Student: How does a binder grip a surface where a small, mostly nonpolar loop lies among charged side chains? That is the problem at this site on a DsrE family protein from Alphaproteobacteria.

The target: MATQTGYLFIFNDSPYGSQRTYNGLRLALALARKTPIRVFLLGDGVTAALAGPAPANPEYSPQEMLRAIADETSPVGASPVRACRTCMEARGLTETSLIAAVQPGTLDQLAAWTEEAEKVLCF

The starting minibinder: GYEYSKEEFLELAAEFFNLLDYYLYGSYSEELEDILEAMLEIVLKWGSKYGMKEDVKNALDFAFSPVKDVPEHKSLRERVWAAVRNN

Co-folded model of the target and the binder:
Amino acid sequence: MATQTGYLFIFNDSPYGSQRTYNGLRLALALARKTPIRVFLLGDGVTAALAGPAPANPEYSPQEMLRAIADETSPVGASPVRACRTCMEARGLTETSLIAAVQPGTLDQLAAWTEEAEKVLCF
Amino acid sequence: GYEYSKEEFLELAAEFFNLLDYYLYGSYSEELEDILEAMLEIVLKWGSKYGMKEDVKNALDFAFSPVKDVPEHKSLRERVWAAVRNN
């Protein structure tokens, strides 16, 4: 039986306009190496998942951290990293706008993840 | 029968889990339950052959955990865990 996750990370801010999301992703990745976690991107936080040109330093890329978090948590299952579908639509984004490691998610999913989590960390 | 390469298995597993997620958080449908069960049989068989049996089981646990008590899912949930036990 898989270990039940105790952490849900919710990211509201763009990593390009605030260090909050960047620093939160660093914490999430460190925890993902120890235990399965869940990550939900809301509002401008969905921009952390944008596919795009390779960054000058991949270690600091939000996209590379999200990929690593997904890889640490589930090699075969649905991604533990979701981007609010309504938030994506409001920004003209589709599933192909995002890196493959991030999948669209719904408010119902966020609610269920919030109720299950022992700790919810918002950034 | 058809022989899935590891890459084909991983693609099918991703499709299965995405569809399961749609079912769990989106539309309920008995037709979708039958499709998911058929896909699961393949995912379990080839997961075992590629040494990923526990990864598949853990992914199922991860998927169902937040919604383990939803009564509309009970029939599928029971069939899924029966299939896992019989694999």

Tutor: It has to cover the nonpolar parts while giving buried charges partners in place of water. Every structure and binding outcome here is a prediction, with no measured affinity behind it.

Student: What does D55→A/F62→E do? In binder helix 3, D55 rests on target P75, while F62 nestles among target P36, R38, T73 and P80.

Tutor: It is predicted to weaken binding greatly, so the start remains the current lead. No reliable pose emerges. Replacing a packed ring with a charge is plausibly costly, though neither edit is isolated.

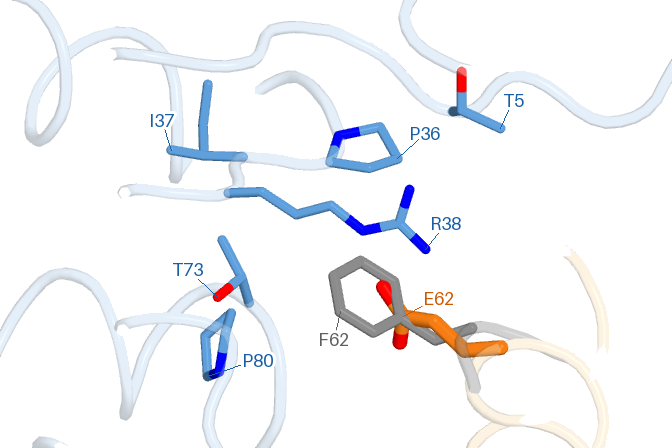
F62→E near target P36, R38, T73 and P80, with the old side chain gray, the new one orange and target residues blue. Each close-up shows one of several predicted models, with close polar atoms joined by dashes; the text goes by what most predictions agree on, which may be fewer bonds.

Student: And S27→E/W46→Y? These binder residues, in a loop and helix 2 respectively, make no lasting target contact.

Tutor: The pair is predicted to strengthen binding and becomes the current lead. Neither new residue engages the target, and binder N18 now packs against target Q103 instead of hydrogen bonding. The contacts don't explain the gain.

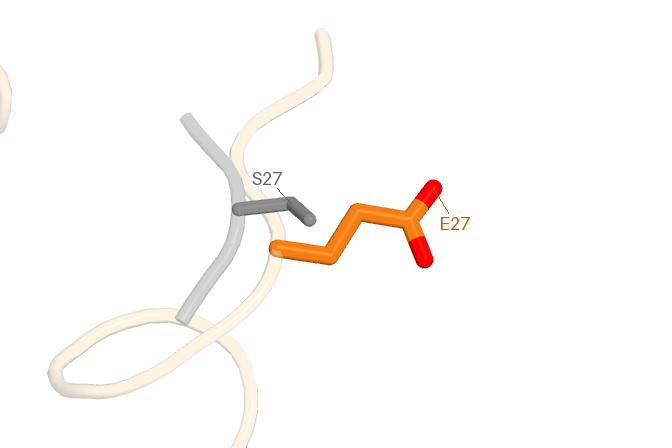
S27→E, with no target residue near enough to draw.

Student: What about D61→E/F62→Y? Binder D61 grazes target T3, and F62 has its four packing partners.

Tutor: Predicted binding weakens sharply. Tyrosine hydrogen bonds to target R38 and the I37 backbone, but packs only on R38. The added polar bonds apparently don't repay the lost packing, although E61 may contribute.

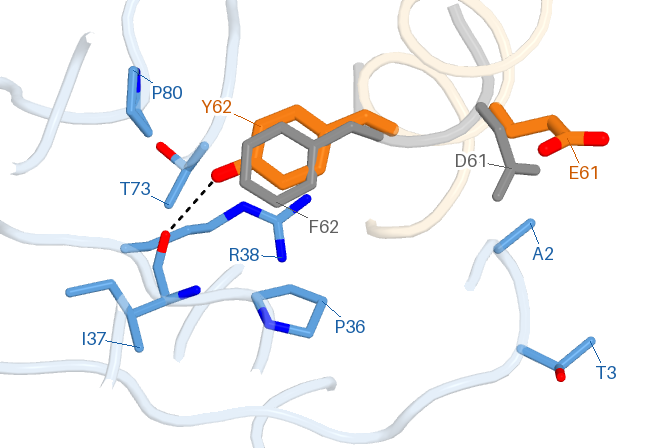
D61→E/F62→Y near target T3, I37 and R38.

Student: How does M52→L/F62→Q fare? It replaces that same ring and a helix 3 methionine lying against target P75 and V76.

Tutor: It is predicted to weaken binding substantially. Leucine only brushes those two residues, and glutamine hydrogen bonds to target R38 without the ring's packing. Both probably sacrifice nonpolar contact.

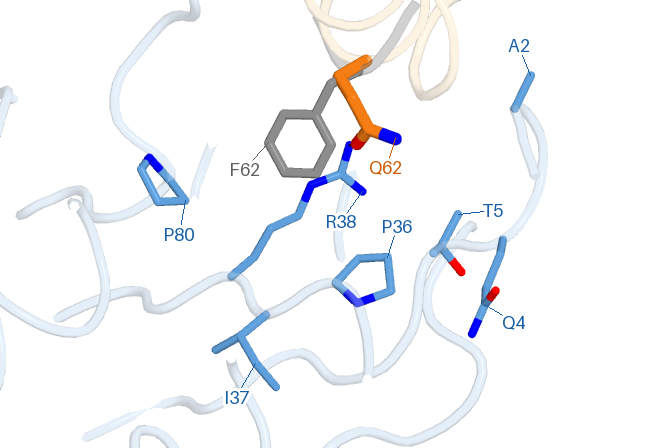
F62→Q near target P36, R38 and P80.

Student: In helix 1, binder E11 has no steady partner and F17 leans on target A78. What about E11→K/F17→K?

Tutor: Binding is predicted to weaken greatly, with no dependable complex. Lysine at 17 may put a charge against a loop that cannot neutralize it.

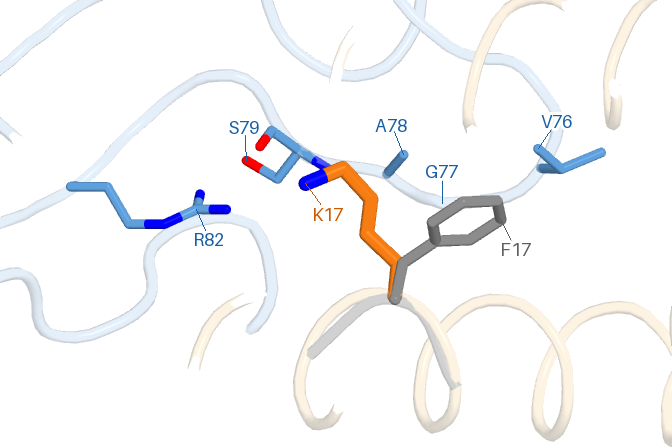
F17→K overlaid on the earlier pose, near target V76, G77 and A78.

Student: Consider L10→E/D21→E/S65→W. Binder L10 skims target P75 and V76, D21 forms a salt bridge with target R82 and a hydrogen bond with Q109, and S65 hydrogen bonds to target E116.

Tutor: Together they are predicted to weaken binding markedly. Binder E21 keeps both partners, but E10 leaves the loop, and W65 trades its hydrogen bond for packing on target Q4 and T5. Binder F62 also loses target P36. These losses may outweigh a new salt bridge from binder K68 to target E116.

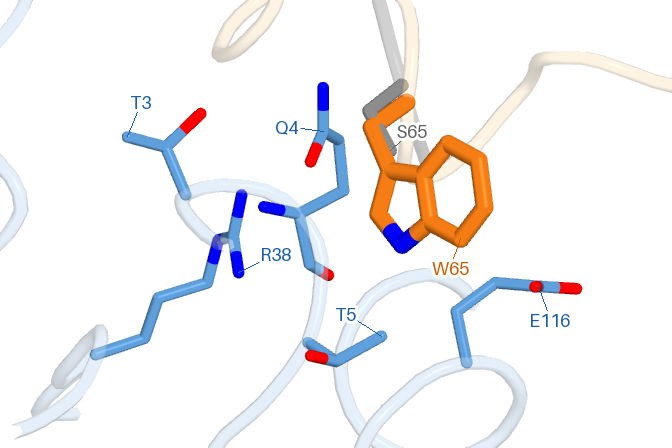
S65→W near target Q4, T5 and E116.

Student: And D21→V/A59→T? Binder D21 pairs with target R82, while A59, in helix 3, lightly touches target S74, V76 and A78.

Tutor: Modelled binding weakens severely, and the pose is uncertain. Valine cannot form the salt bridge, a likely cost, though threonine might also crowd the loop.

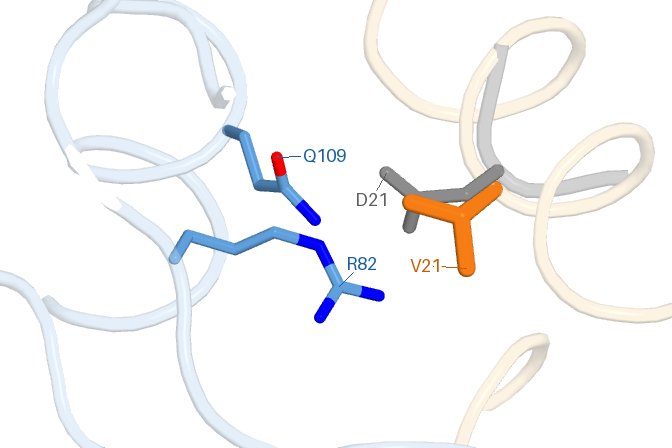
D21→V overlaid on the earlier pose, near target R82 and Q109.

Student: What happens with A13→S/Y23→F/D55→A? In helix 1, A13 grazes target V76 and Y23 has no steady contact. Binder D55 rests on target P75.

Tutor: This design is predicted to strengthen binding, and all three edits enter the current lead. Serine packs on target V76 and hydrogen bonds to its backbone, while alanine keeps the P75 contact. Even a nonpolar loop has polar backbone groups, so the small hydroxyl may help, but the credit cannot be divided. The success of a design containing D55→A also points to F62→E as the earlier problem.

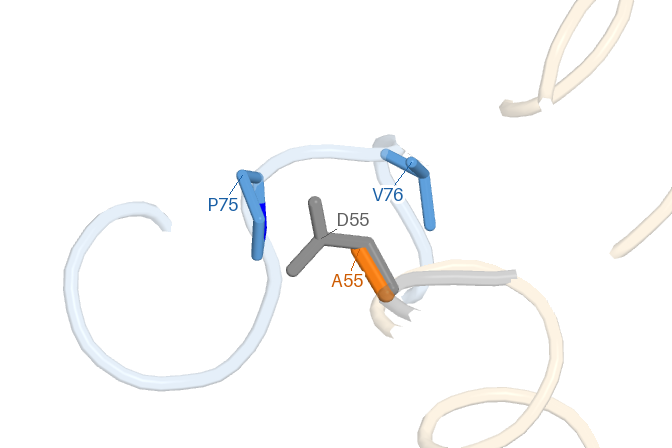
D55→A near target P75 and V76.

Student: What of S65→D/P66→D? Binder S65 bonds to target E116, and P66, in the following loop, sits against target R38, A112, W113 and E116.

Tutor: A large weakening of binding is predicted, without a trustworthy pose. Two carboxylates probably repel target E116, and proline's nonpolar ring is gone.

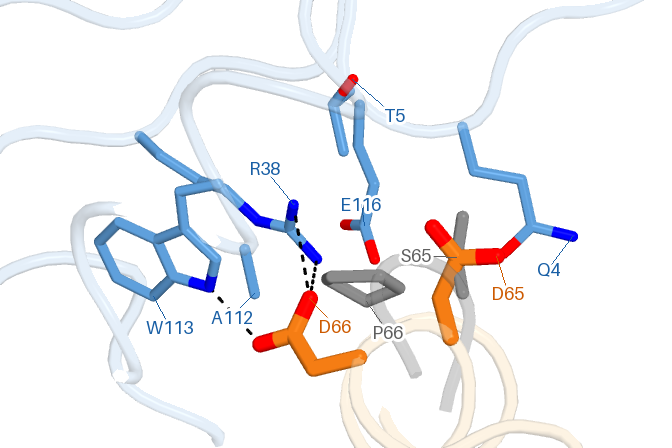
S65→D/P66→D near target R38, W113 and E116.

Student: And S13→A/A55→Y, where serine bonds to the target's V76 backbone and alanine touches its P75?

Tutor: That is predicted to weaken binding considerably. Tyrosine packs on target P75 and V76, but the hydrogen bond disappears, and binder A14 and M52 lose target G77 and P75 respectively. The missing hydroxyl, the added bulk or both could be responsible.

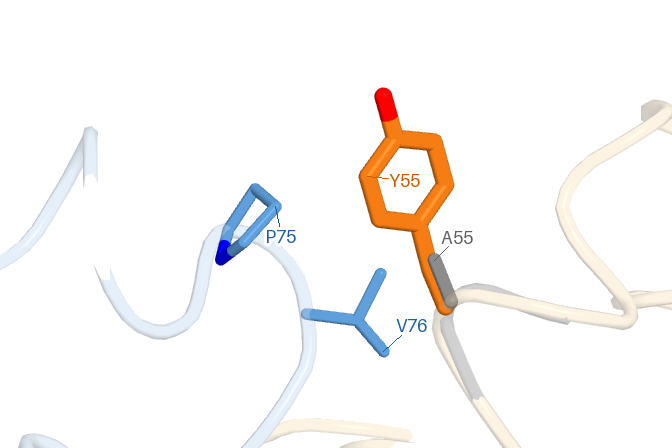
A55→Y near target P75 and V76.

Student: How about D21→S/F62→S, changing the partner of target R82 and the ring beside target P36 and P80?

Tutor: Computed binding weakens drastically, and no convincing pose remains. Serine is presumably too small to replace the ring, and it lacks aspartate's charge.

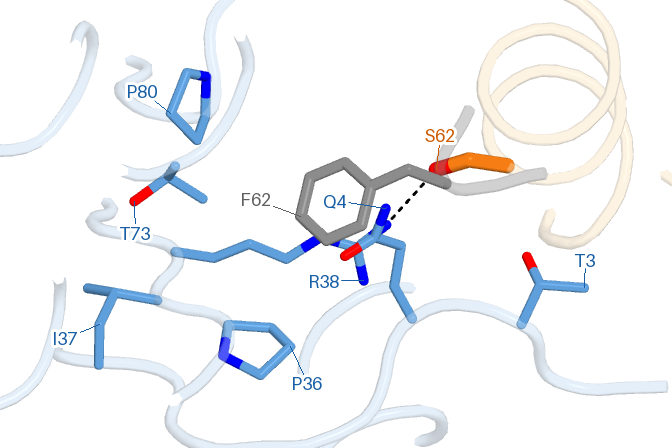
F62→S near target P36, R38, T73 and P80.

Student: And D21→K/F62→P, at those same contacts?

Tutor: It too is predicted to weaken binding greatly, leaving the placement unresolved. Lysine may repel target R82, and proline may distort helix 3.

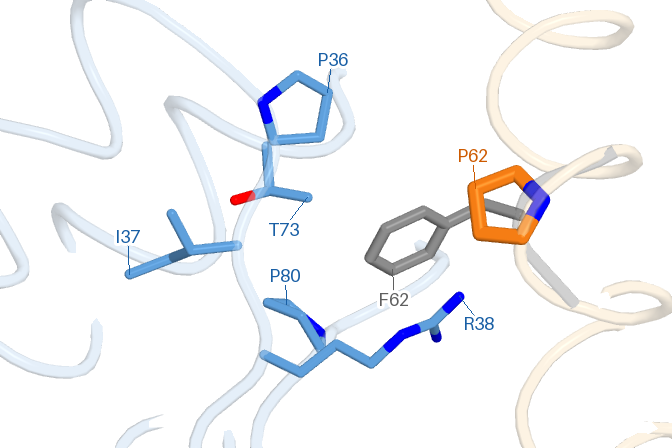
F62→P overlaid on the earlier pose, near target P36, R38 and P80.

Student: Binder A14 lies against target G77, and F17 against target A78. What does A14→E/F17→W do?

Tutor: Predicted binding weakens steeply. Glutamate makes no steady contact, tryptophan lies on target V76 and G77, and binder S13 loses its hydrogen bond. Larger side chains seem to upset the close fit along this loop.

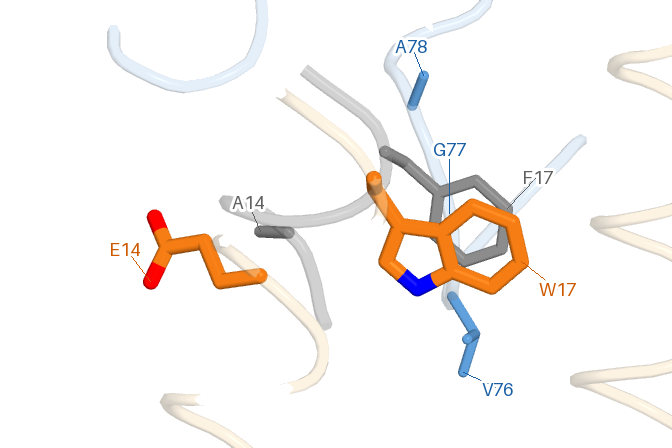
A14→E/F17→W near target V76, G77 and A78.

Student: What about F62→W/V67→Y? Binder F62 has its four partners, and the loop residue V67 just reaches target A112.

Tutor: The design is predicted to weaken binding by a wide margin. Tryptophan keeps target P36 and R38 but loses T73 and P80, while tyrosine only brushes target Q109. Binder P66 also loses target R38. Ring shape may matter more than aromatic character alone.

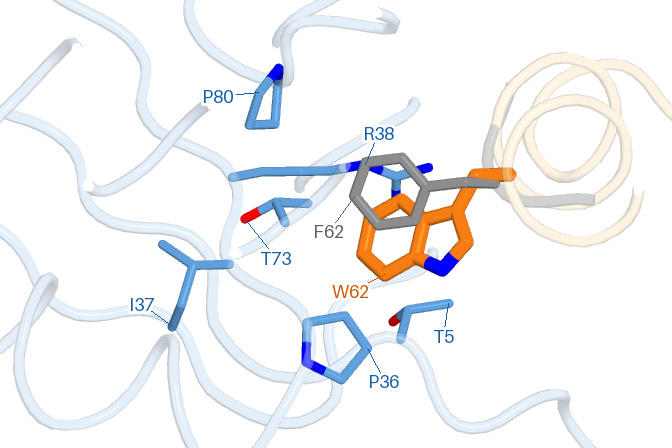
F62→W near target P36, R38, T73 and P80.

Student: And L10→V/Y25→H in helix 1? Leucine skims target P75 and V76, and tyrosine rests on target Q109.

Tutor: Binding is predicted to weaken strongly. With no reliable pose, contacts can't explain it, though both smaller side chains might cover less surface.

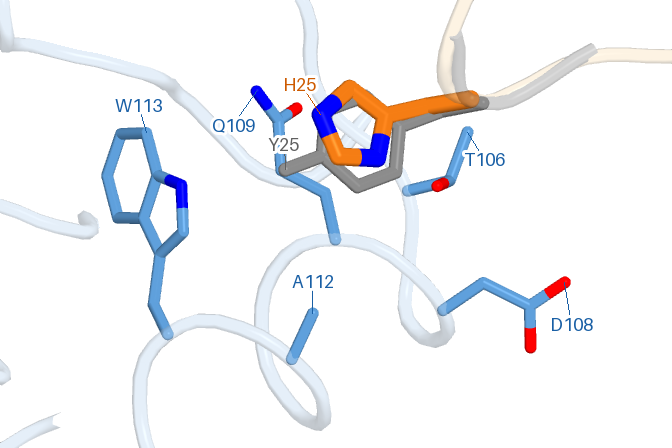
Y25→H overlaid on the earlier pose, near target D108, Q109 and A112.

Student: What follows from Y25→R/M52→E? The tyrosine touches target Q109, and the methionine target P75 and V76.

Tutor: These edits are predicted to weaken binding heavily, and the complex is poorly defined. Both put charges where neutral side chains pack, probably making water harder to displace.

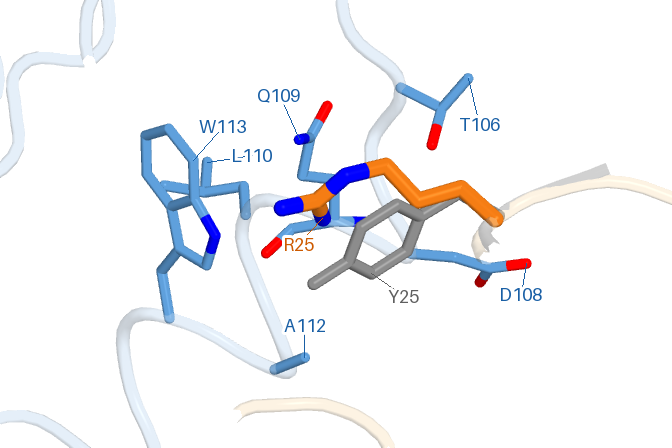
Y25→R overlaid on the earlier pose, near target D108, Q109 and W113.

Student: And N18→K/A63→V? Binder N18, in helix 1, lies against target Q103, while A63, in helix 3, has no steady partner.

Tutor: The pair is predicted to strengthen binding and becomes the current lead. Lysine forms a salt bridge with target E95, and meets Q103 through packing and a backbone hydrogen bond. Binder Y22 also gains a hydrogen bond to E95, while valine grazes target A78. Lysine's reach and charge are a plausible explanation, though its effect isn't isolated.

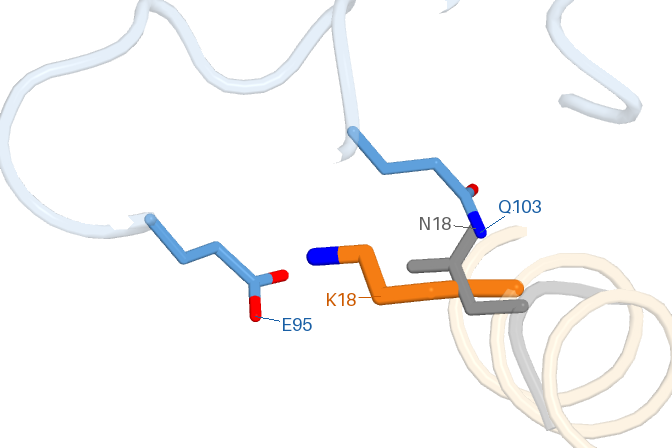
N18→K near target E95 and Q103.

Student: Which design is best overall?

Tutor: This one, carrying A13→S/N18→K/Y23→F/S27→E/W46→Y/D55→A/A63→V. It has a confidently modelled interface and is predicted to bind far better than the start.

Its sequence: GYEYSKEEFLELSAEFFKLLDYFLYGEYSEELEDILEAMLEIVLKYGSKYGMKEAVKNALDFVFSPVKDVPEHKSLRERVWAAVRNN

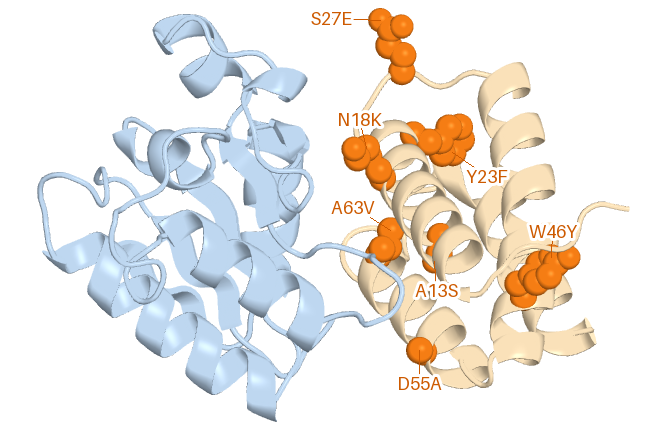
The final complex, with the target pale blue, the binder pale orange and side chains that differ from the start as orange spheres.

Student: So what does this target want from a binder?

Tutor: The predictions favor closely fitted packing with matched polar partners, although the grouped edits make each assignment an inference. For packing, they favor phenylalanine at binder 62 among target P36, R38, T73 and P80, proline at 66 by target W113, and tyrosine at 25 on target Q109. Binder A14, F17 and M52 cover the target loop from P75 to A78, with serine at 13 bonding to its backbone. For polar partners, they favor an acid at binder 21 facing target R82, lysine at 18 and tyrosine at 22 facing target E95, and serine at 65 facing target E116.

They argue against charges at the packing positions, extra bulk against the loop, loss of the acid at 21, and replacing F62, even with another aromatic ring.